# Mutating a minibinder against the Tol-pal system-associated acyl-CoA thioesterase

The target is the Tol-pal system-associated acyl-CoA thioesterase.

Target sequence: MSAGTPESGRWSGGAHHLPVRVYYEDTDFTGIVYYANYLKFFERGRTDALRTAGLSHAELLKADPPVGFAVRKVTVEYHAPARIDDALIVETRFASLTGVRMGIAQSITRDGVLLASAEVEAVCIDLDGRPKRLPAGLKDALGKMAGG

Starting minibinder sequence: SNSVRVTVKARGETATAEVKWEGNQLTEVELKVKDPRGEDVKASASLKQDGDIVTVDVDRDGRKRSKTLDFTGYTQKRMAMFAAALRFAIALQ

Backbone model:
Amino acid sequence: MSAGTPESGRWSGGAHHLPVRVYYEDTDFTGIVYYANYLKFFERGRTDALRTAGLSHAELLKADPPVGFAVRKVTVEYHAPARIDDALIVETRFASLTGVRMGIAQSITRDGVLLASAEVEAVCIDLDGRPKRLPAGLKDALGKMAGG
Amino acid sequence: SNSVRVTVKARGETATAEVKWEGNQLTEVELKVKDPRGEDVKASASLKQDGDIVTVDVDRDGRKRSKTLDFTGYTQKRMAMFAAALRFAIALQ
């Protein structure tokens, strides 16, 4: 890890792992994380995974044509609460890449215990929000990071 | 048009919220809740948007909640509106 850059997650075992600390702002006044804020943790994991694979949002905007990703569906299952000061790991796997769509499986754990899981469907879009084919080489870039 | 659907499963309950927008304007939010037996719970949501101000109203089985959100100055308004709708829908569990 470089001391001069923000902390990034790391790729291991075919998945990306992002450490997340729960702060006061993430919780209700009882110290329990709002369910909606887990979606922010999942989003950070997806974004960091793409960035560390060379597919940052900034890099995608440099493509011809410029593209980005839009989340179309998220299914989240909650098993146990996260609390103030918890140290979480967000795990992200890119399970499928077809045409314009990217299927992503995610989990959040605390000390190896599953707190929540998510299934995410994202669509590659242009600046007008129209579906576009996934960037050439995206599968190879993600495969390299996953140890392929 | 743009939309996103979120399903949350917790304690046997399932809540599904769908949010729709056009450009930078939220146009619709829908909330459906099923109890642990899979039966529909009386629940609804609506939205009003005035420029960058969004008010979301939720009624779950007679319990009414309202949240007003101010997105003035936000560059990623669609994401902020999505996050707000999800937080509000999830608070009903």

All structures and outcomes described here are computed predictions, and none has been measured in an experiment.

## Step 1: Asn2→Ala

Binder Asn2 lies in a loop just ahead of the first strand, where it only brushes target Arg72 and Gly129. Trimming it to alanine leaves predicted binding about the same. Ala2 makes no lasting contact, so the amide was probably contributing little. The starting design remains the baseline.

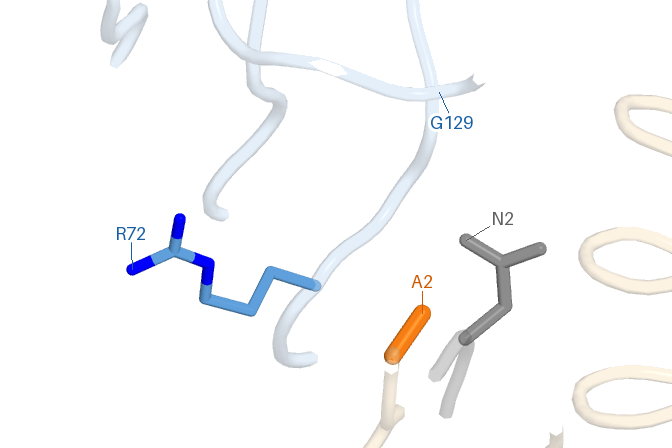
Asn2→Ala, with the old side chain in gray, the new one in orange, and target Arg72 and Gly129 in blue. Throughout, dashed lines are the polar contacts of just the one model drawn; the text counts only contacts that most of the models share.

## Step 2: Lys9→Gln

Lys9, on the binder's first strand, forms backbone hydrogen bonds with target Val76 and Tyr78 and rests against target Glu77. With glutamine here, the predicted effect is strongly negative. The binder can no longer be placed reliably, so there are no new contacts to read. Losing a positive charge beside Glu77 may be more than this starting interface can absorb.

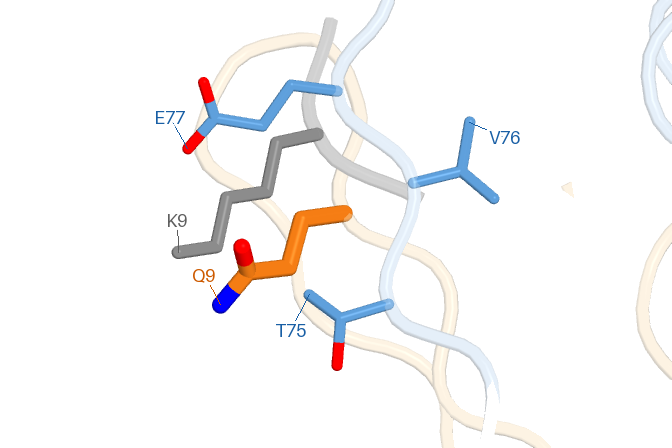
Lys9→Gln beside target Thr75, Val76 and Glu77.

## Step 3: Val4→Met and Lys9→Glu

This step changes two first-strand residues: Val4, which leans on target Arg72, and Lys9, next to target Glu77. The variant is predicted to bind far worse and has no dependable docked position. An acid beside Glu77 is a plausible culprit, but its effect cannot be separated here from that of the longer methionine.

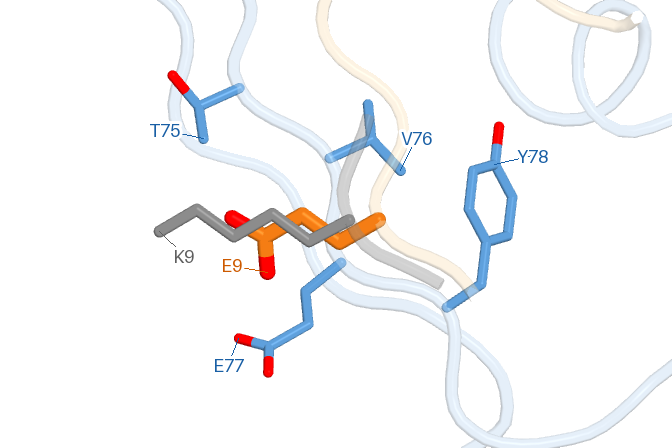
Lys9→Glu with target Thr75, Val76, Glu77 and Tyr78, the variant overlaid on the earlier design's pose.

## Step 4: Val6→Trp and Lys9→Leu

Binder Val6 only grazes target Val74, while Lys9 pairs with the target strand on either side of Glu77. The predicted effect of the two mutations is large and negative, and the binding geometry is again uncertain. The bulky indole may crowd the paired strands, or leucine may be a poor neighbor for the acid.

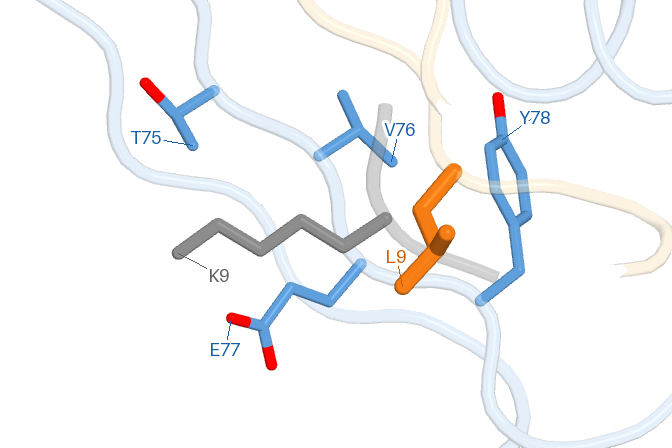
Lys9→Leu with target Thr75, Val76, Glu77 and Tyr78.

## Step 5: Lys9→Glu

Here the binder lysine lying against target Glu77 has its charge reversed, with nothing else changed. This too is predicted to bind far worse, with no well-defined complex, so the failure in step 3 does not require Met4. Backbone hydrogen bonds need no particular side chain in principle, which suggests that the starting design depends on the lysine to help hold the strands together. It remains the baseline.

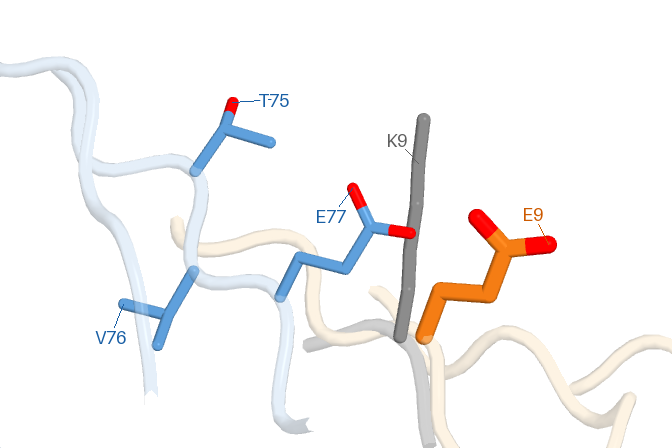
Lys9→Glu near target Thr75, Val76 and Glu77, the variant superimposed on the earlier design's pose.

## Step 6: Leu86→His

Leu86 projects from the binder's helix onto Leu39 in a target helix. With histidine in its place, the design is predicted to bind better.

His86 hydrogen-bonds to target Tyr34 and sits against both that ring and Ala36. The binder also shifts, bringing its Lys67, Lys77 and Arg78 against target Tyr34, Ala70 and Glu43, respectively, while its Ile90 leaves target Tyr35. The gain probably comes from a ring that suits Tyr34, together with this new seating. His86 joins the baseline.

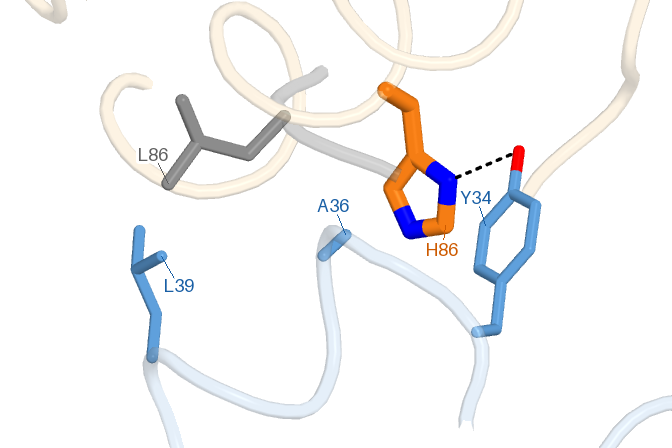
Leu86→His among target Tyr34, Ala36 and Leu39.

## Step 7: Val8→Leu and Lys9→Thr

On the binder's first strand, Val8 scarcely reaches target Val76, and Lys9 still lies along target Glu77. Together these mutations have a roughly neutral predicted effect, and neither is kept.

Leu8 reaches target Val76 and Tyr78, while Thr9 retains the backbone bonds and the Glu77 contact. Lysine is therefore replaceable in this setting. The interface with His86 may be more forgiving, or a gain from leucine may offset a loss from threonine.

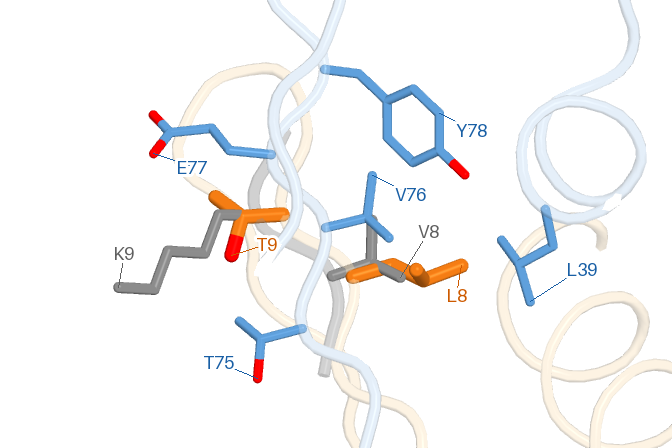
Val8→Leu and Lys9→Thr with target Leu39, Thr75, Val76, Glu77 and Tyr78.

## Step 8: Val8→Leu and Lys77→Asn

Val8, with its marginal reach to target Val76, now changes along with Lys77, a binder helix residue touching target Ala70 and Ile125. The predicted effect is strongly positive, and both mutations enter the baseline.

Leu8 again fills in against target Val76 and Tyr78. Asn77 nestles against target Ala70 and Val71 and hydrogen-bonds to the Val71 backbone, a job well suited to a short amide. Binder Leu92 also meets target Tyr35. The contrast with step 7 makes Asn77 a tempting explanation, but Thr9 may have masked a benefit of Leu8 there, so the credit belongs to the pair.

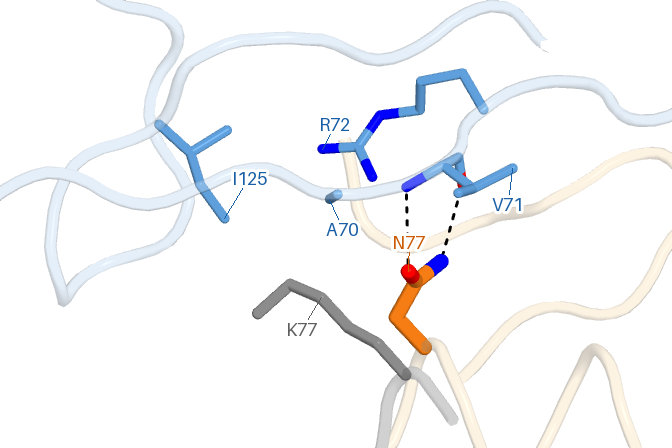
Lys77→Asn with target Ala70, Val71, Arg72 and Ile125.

## Step 9: Val4→Glu and Arg5→Lys

Binder Val4 now touches target Val71 and Arg72. Its neighbor Arg5 makes backbone bonds to target Arg72 and Val74 and lies against Lys73. The double mutant is predicted to bind far worse and is dropped.

The contacts do not readily explain this: Glu4 forms a salt bridge with Arg72, Lys5 keeps the arginine's interactions, and binder Arg11 gains a hydrogen bond to target Tyr35. Perhaps the salt bridge cannot repay the loss of valine's packing and the cost of stripping water from a carboxylate.

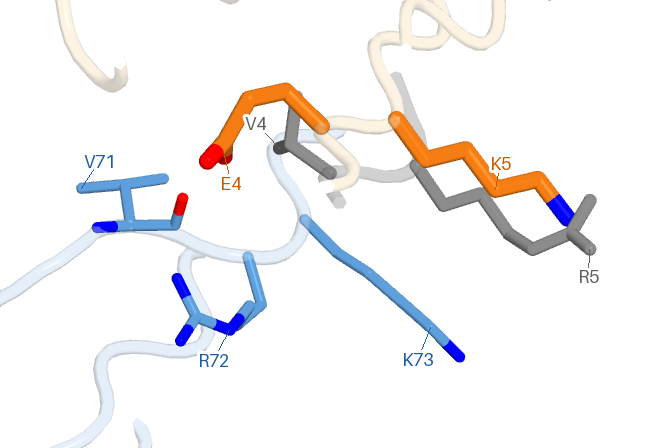
Val4→Glu and Arg5→Lys opposite target Val71, Arg72 and Lys73.

## Step 10: Met81→Phe

Met81 extends from the binder helix to target Val71. Phenylalanine has a negative predicted effect, so methionine stays.

The ring finds no stable partner and the binder moves. Its Val4 loses target Val71, and its Asn77 loses both Ala70 and the bond to the Val71 backbone. Binder Lys9 and Arg78 pick up target Thr75 and Asp128, while Arg5 nears the like charge of target Lys73. Phenylalanine seems to fit this spot poorly enough to unseat its neighbors.

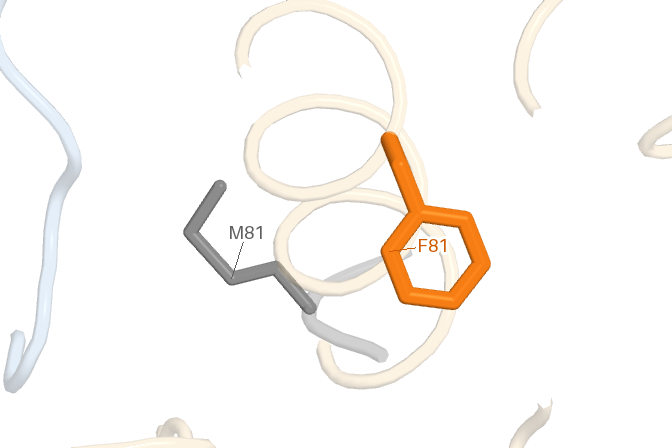
Met81→Phe, with the old binder overlaid on the new pose and no target residue near enough to draw.

## Step 11: Leu8→Lys and Ala10→Arg

Binder Leu8 contacts target Val76 and Tyr78, and Ala10 tucks against target Tyr35 and Tyr78. With long, basic side chains at both positions, the design is predicted to bind much worse, and the baseline stands.

Lys8 hydrogen-bonds to Tyr35 and touches both tyrosines but gives up Val76, while Arg10 holds on to nothing. Binder Asn77, Ala89 and Leu92 lose their packing against target Val71, Tyr34 and Tyr35, respectively. This patch probably prefers compact nonpolar groups, though either mutation could be responsible.

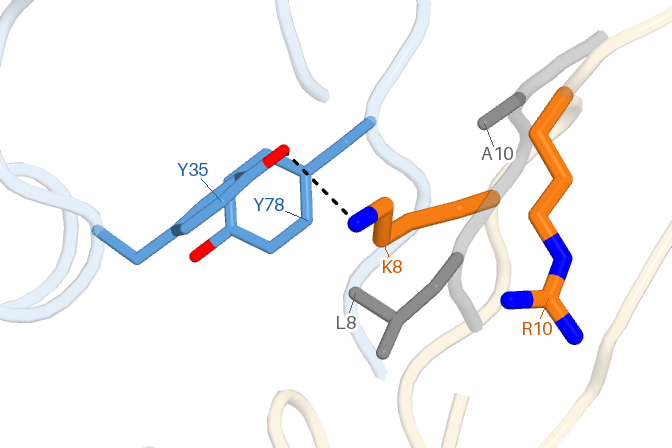
Leu8→Lys and Ala10→Arg with target Tyr35 and Tyr78, the old binder superimposed on the new pose.

## Step 12: Arg87→Val and Phe88→Ala

In the baseline's helix, Arg87 has no persistent target contact, and Phe88 touches target Tyr78. The predicted effect of shrinking both is positive, making this the new baseline.

Neither new residue engages the target steadily. Binder Val6 and Asn77 lose packing against target Val74 and Val71, and binder Arg5 sits close to the positive charge of target Lys73, so the contacts do not account for the gain. Less bulk may let the helix settle, or removing a charge that began near target Lys40 may help.

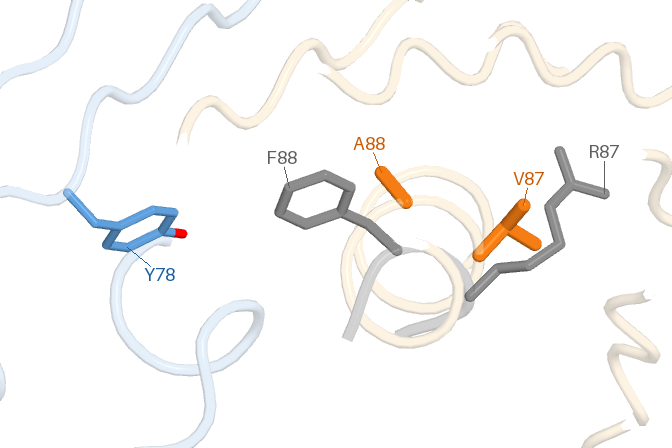
Arg87→Val and Phe88→Ala with target Tyr78.

## Step 13: Arg78→Lys and Met81→Tyr

From the binder helix, Arg78 forms a salt bridge with target Glu43 and Met81 touches target Val71. Predicted binding is essentially unchanged by the pair, which is not carried forward.

Lys78 preserves the salt bridge, and Tyr81 spreads across target Leu39, Val71 and Val74. That broader packing may be offset by the loss of Asn77's bond to the Val71 backbone. Position 81 can evidently hold a ring, although both aromatic variants lose this bond.

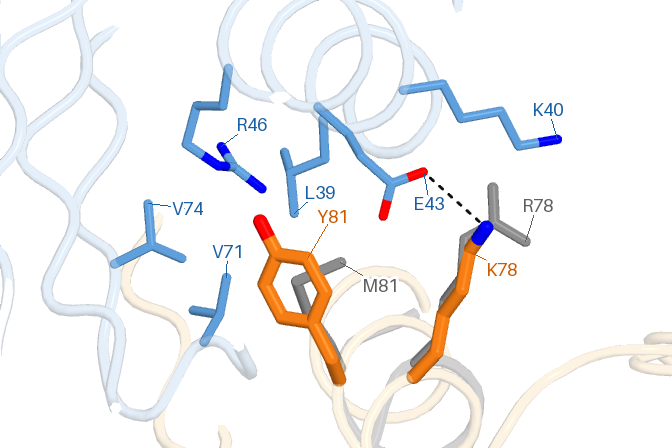
Arg78→Lys and Met81→Tyr with target Leu39, Lys40, Glu43, Arg46, Val71 and Val74.

## Step 14: Arg78→Val

Binder Arg78, which lies against target Glu43 and pairs with its charge, becomes a short nonpolar residue. The variant is predicted to bind about as well as the baseline, which is retained. Val78 has no consistent target contact, so the salt bridge seems to be worth little, as is common where water competes for the charges.

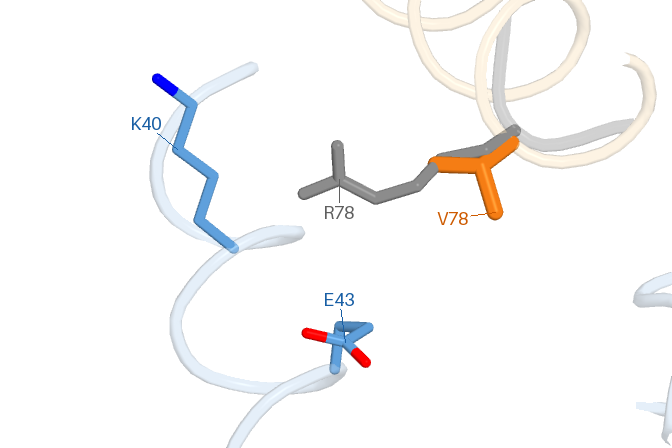
Arg78→Val near target Lys40 and Glu43.

## Step 15: Lys9→Glu and His86→Phe

Binder Lys9 rests on target Glu77, while His86 hydrogen-bonds to target Tyr34 and touches Ala36. Mutating both has little predicted effect, and the baseline stays.

Glu9 keeps the backbone pairing despite the neighboring acid, in sharp contrast to step 5. The improved interface can probably tolerate a repulsion that the starting one could not. Phe86 still covers Tyr34 and Ala36, and binder Gln93 now supplies a hydrogen bond to Tyr34, suggesting that the ring at 86 matters more than its polarity.

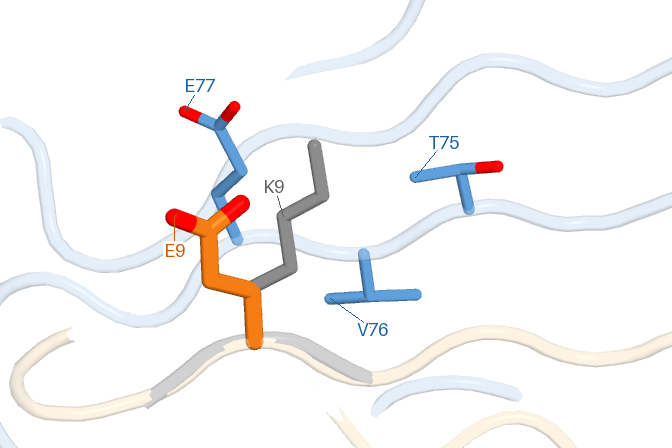
Lys9→Glu alongside target Thr75, Val76 and Glu77.

## Step 16: Arg5→His and Tyr74→Arg

Binder Arg5 pairs with the backbone of target Arg72 and Val74, close to the charge of Lys73. Tyr74, in a binder loop, just skims target Lys40. The predicted effect is about neutral, and neither mutation is kept.

His5 maintains the pairing without the repulsion, and binder Arg74 forms a salt bridge with target Glu43. Binder Arg78, however, stops packing against Glu43 and bonds to the backbone of target Phe69, near the positive Arg46. These gains and losses may simply cancel.

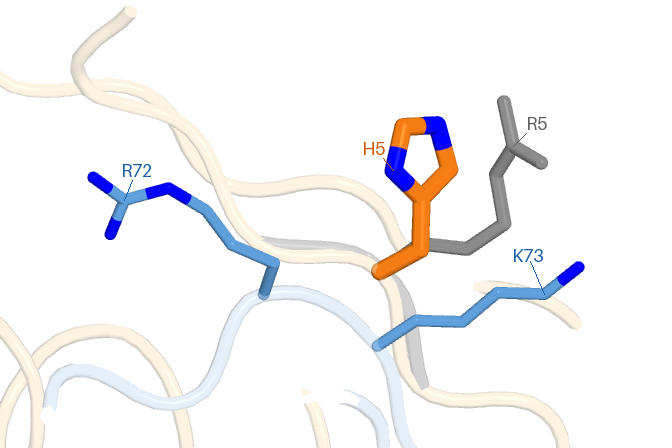
Arg5→His beside target Arg72 and Lys73.

## Step 17: Val4→Asn and Thr7→Asn

Binder Val4 sits against target Val71 and Arg72, and Thr7 touches target Thr75 while bonding to the backbone of Val74 and Val76. With two asparagines, the design is predicted to bind neither better nor worse, leaving the baseline in place.

Asn7 reproduces the threonine's contacts, and Asn4 trades packing for a hydrogen bond to the Val71 backbone. Binder Asn77 and Met81 also gain contacts with target Arg72. A small neutral polar residue thus appears acceptable at position 4.

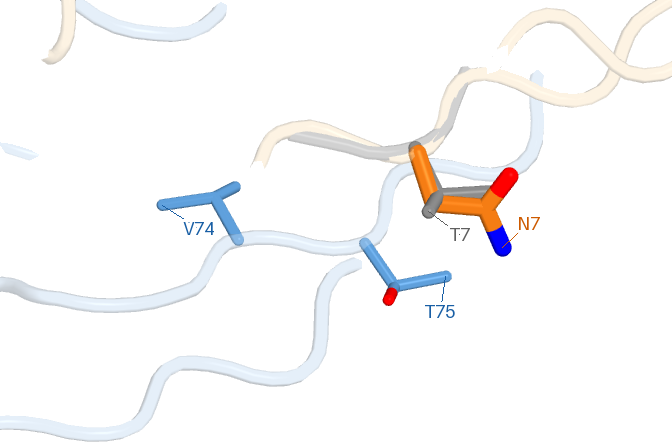
Thr7→Asn with target Val74 and Thr75.

## The design with Val8→Leu, Lys77→Asn, Leu86→His, Arg87→Val and Phe88→Ala

The best design in the series is the baseline from step 12. It is predicted to bind far better than the starting design, and its interface is modelled with confidence.

Final sequence: SNSVRVTLKARGETATAEVKWEGNQLTEVELKVKDPRGEDVKASASLKQDGDIVTVDVDRDGRKRSKTLDFTGYTQNRMAMFAAAHVAAIALQ

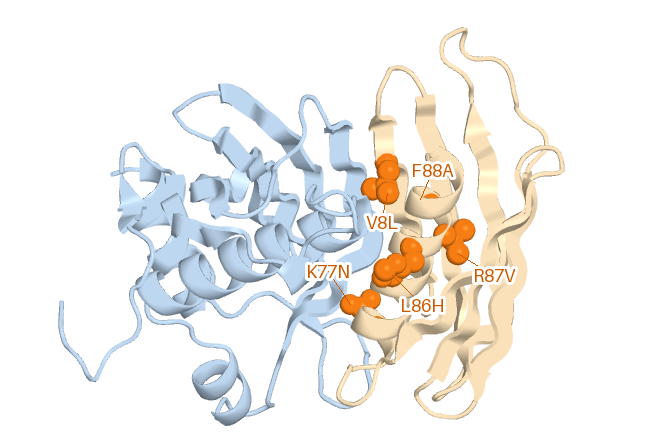
The whole final complex, with the target in pale blue, the binder in pale orange, and side chains that differ from the start as orange spheres.

## What this target wants from a binder

The predictions favor a binder strand that pairs, through the backbone of positions 5, 7 and 9, with the target strand from Arg72 to Tyr78. These side chains can vary once the rest of the interface is well seated, but lysine is the safest choice at 9, beside target Glu77. Leucine at 8 and alanine at 10 suit the target patch of Tyr35, Val76 and Tyr78, and a small uncharged residue suits position 4.

On the binder helix, they favor a ring at 86 against target Tyr34 and Ala36, and a flexible methionine at 81 against Val71. Asparagine at 77, bonded to the target's Val71 backbone, is favored in combination with Leu8, as are smaller residues at 87 and 88 taken together. The salt bridge from position 78 appears optional.

They argue against phenylalanine at 81, long basic residues at 8 and 10 together, and Glu4 combined with Lys5. The last two variants gain a hydrogen bond or salt bridge yet are predicted to bind far worse, so trading nonpolar packing for charged contacts along this strand looks like a poor bargain.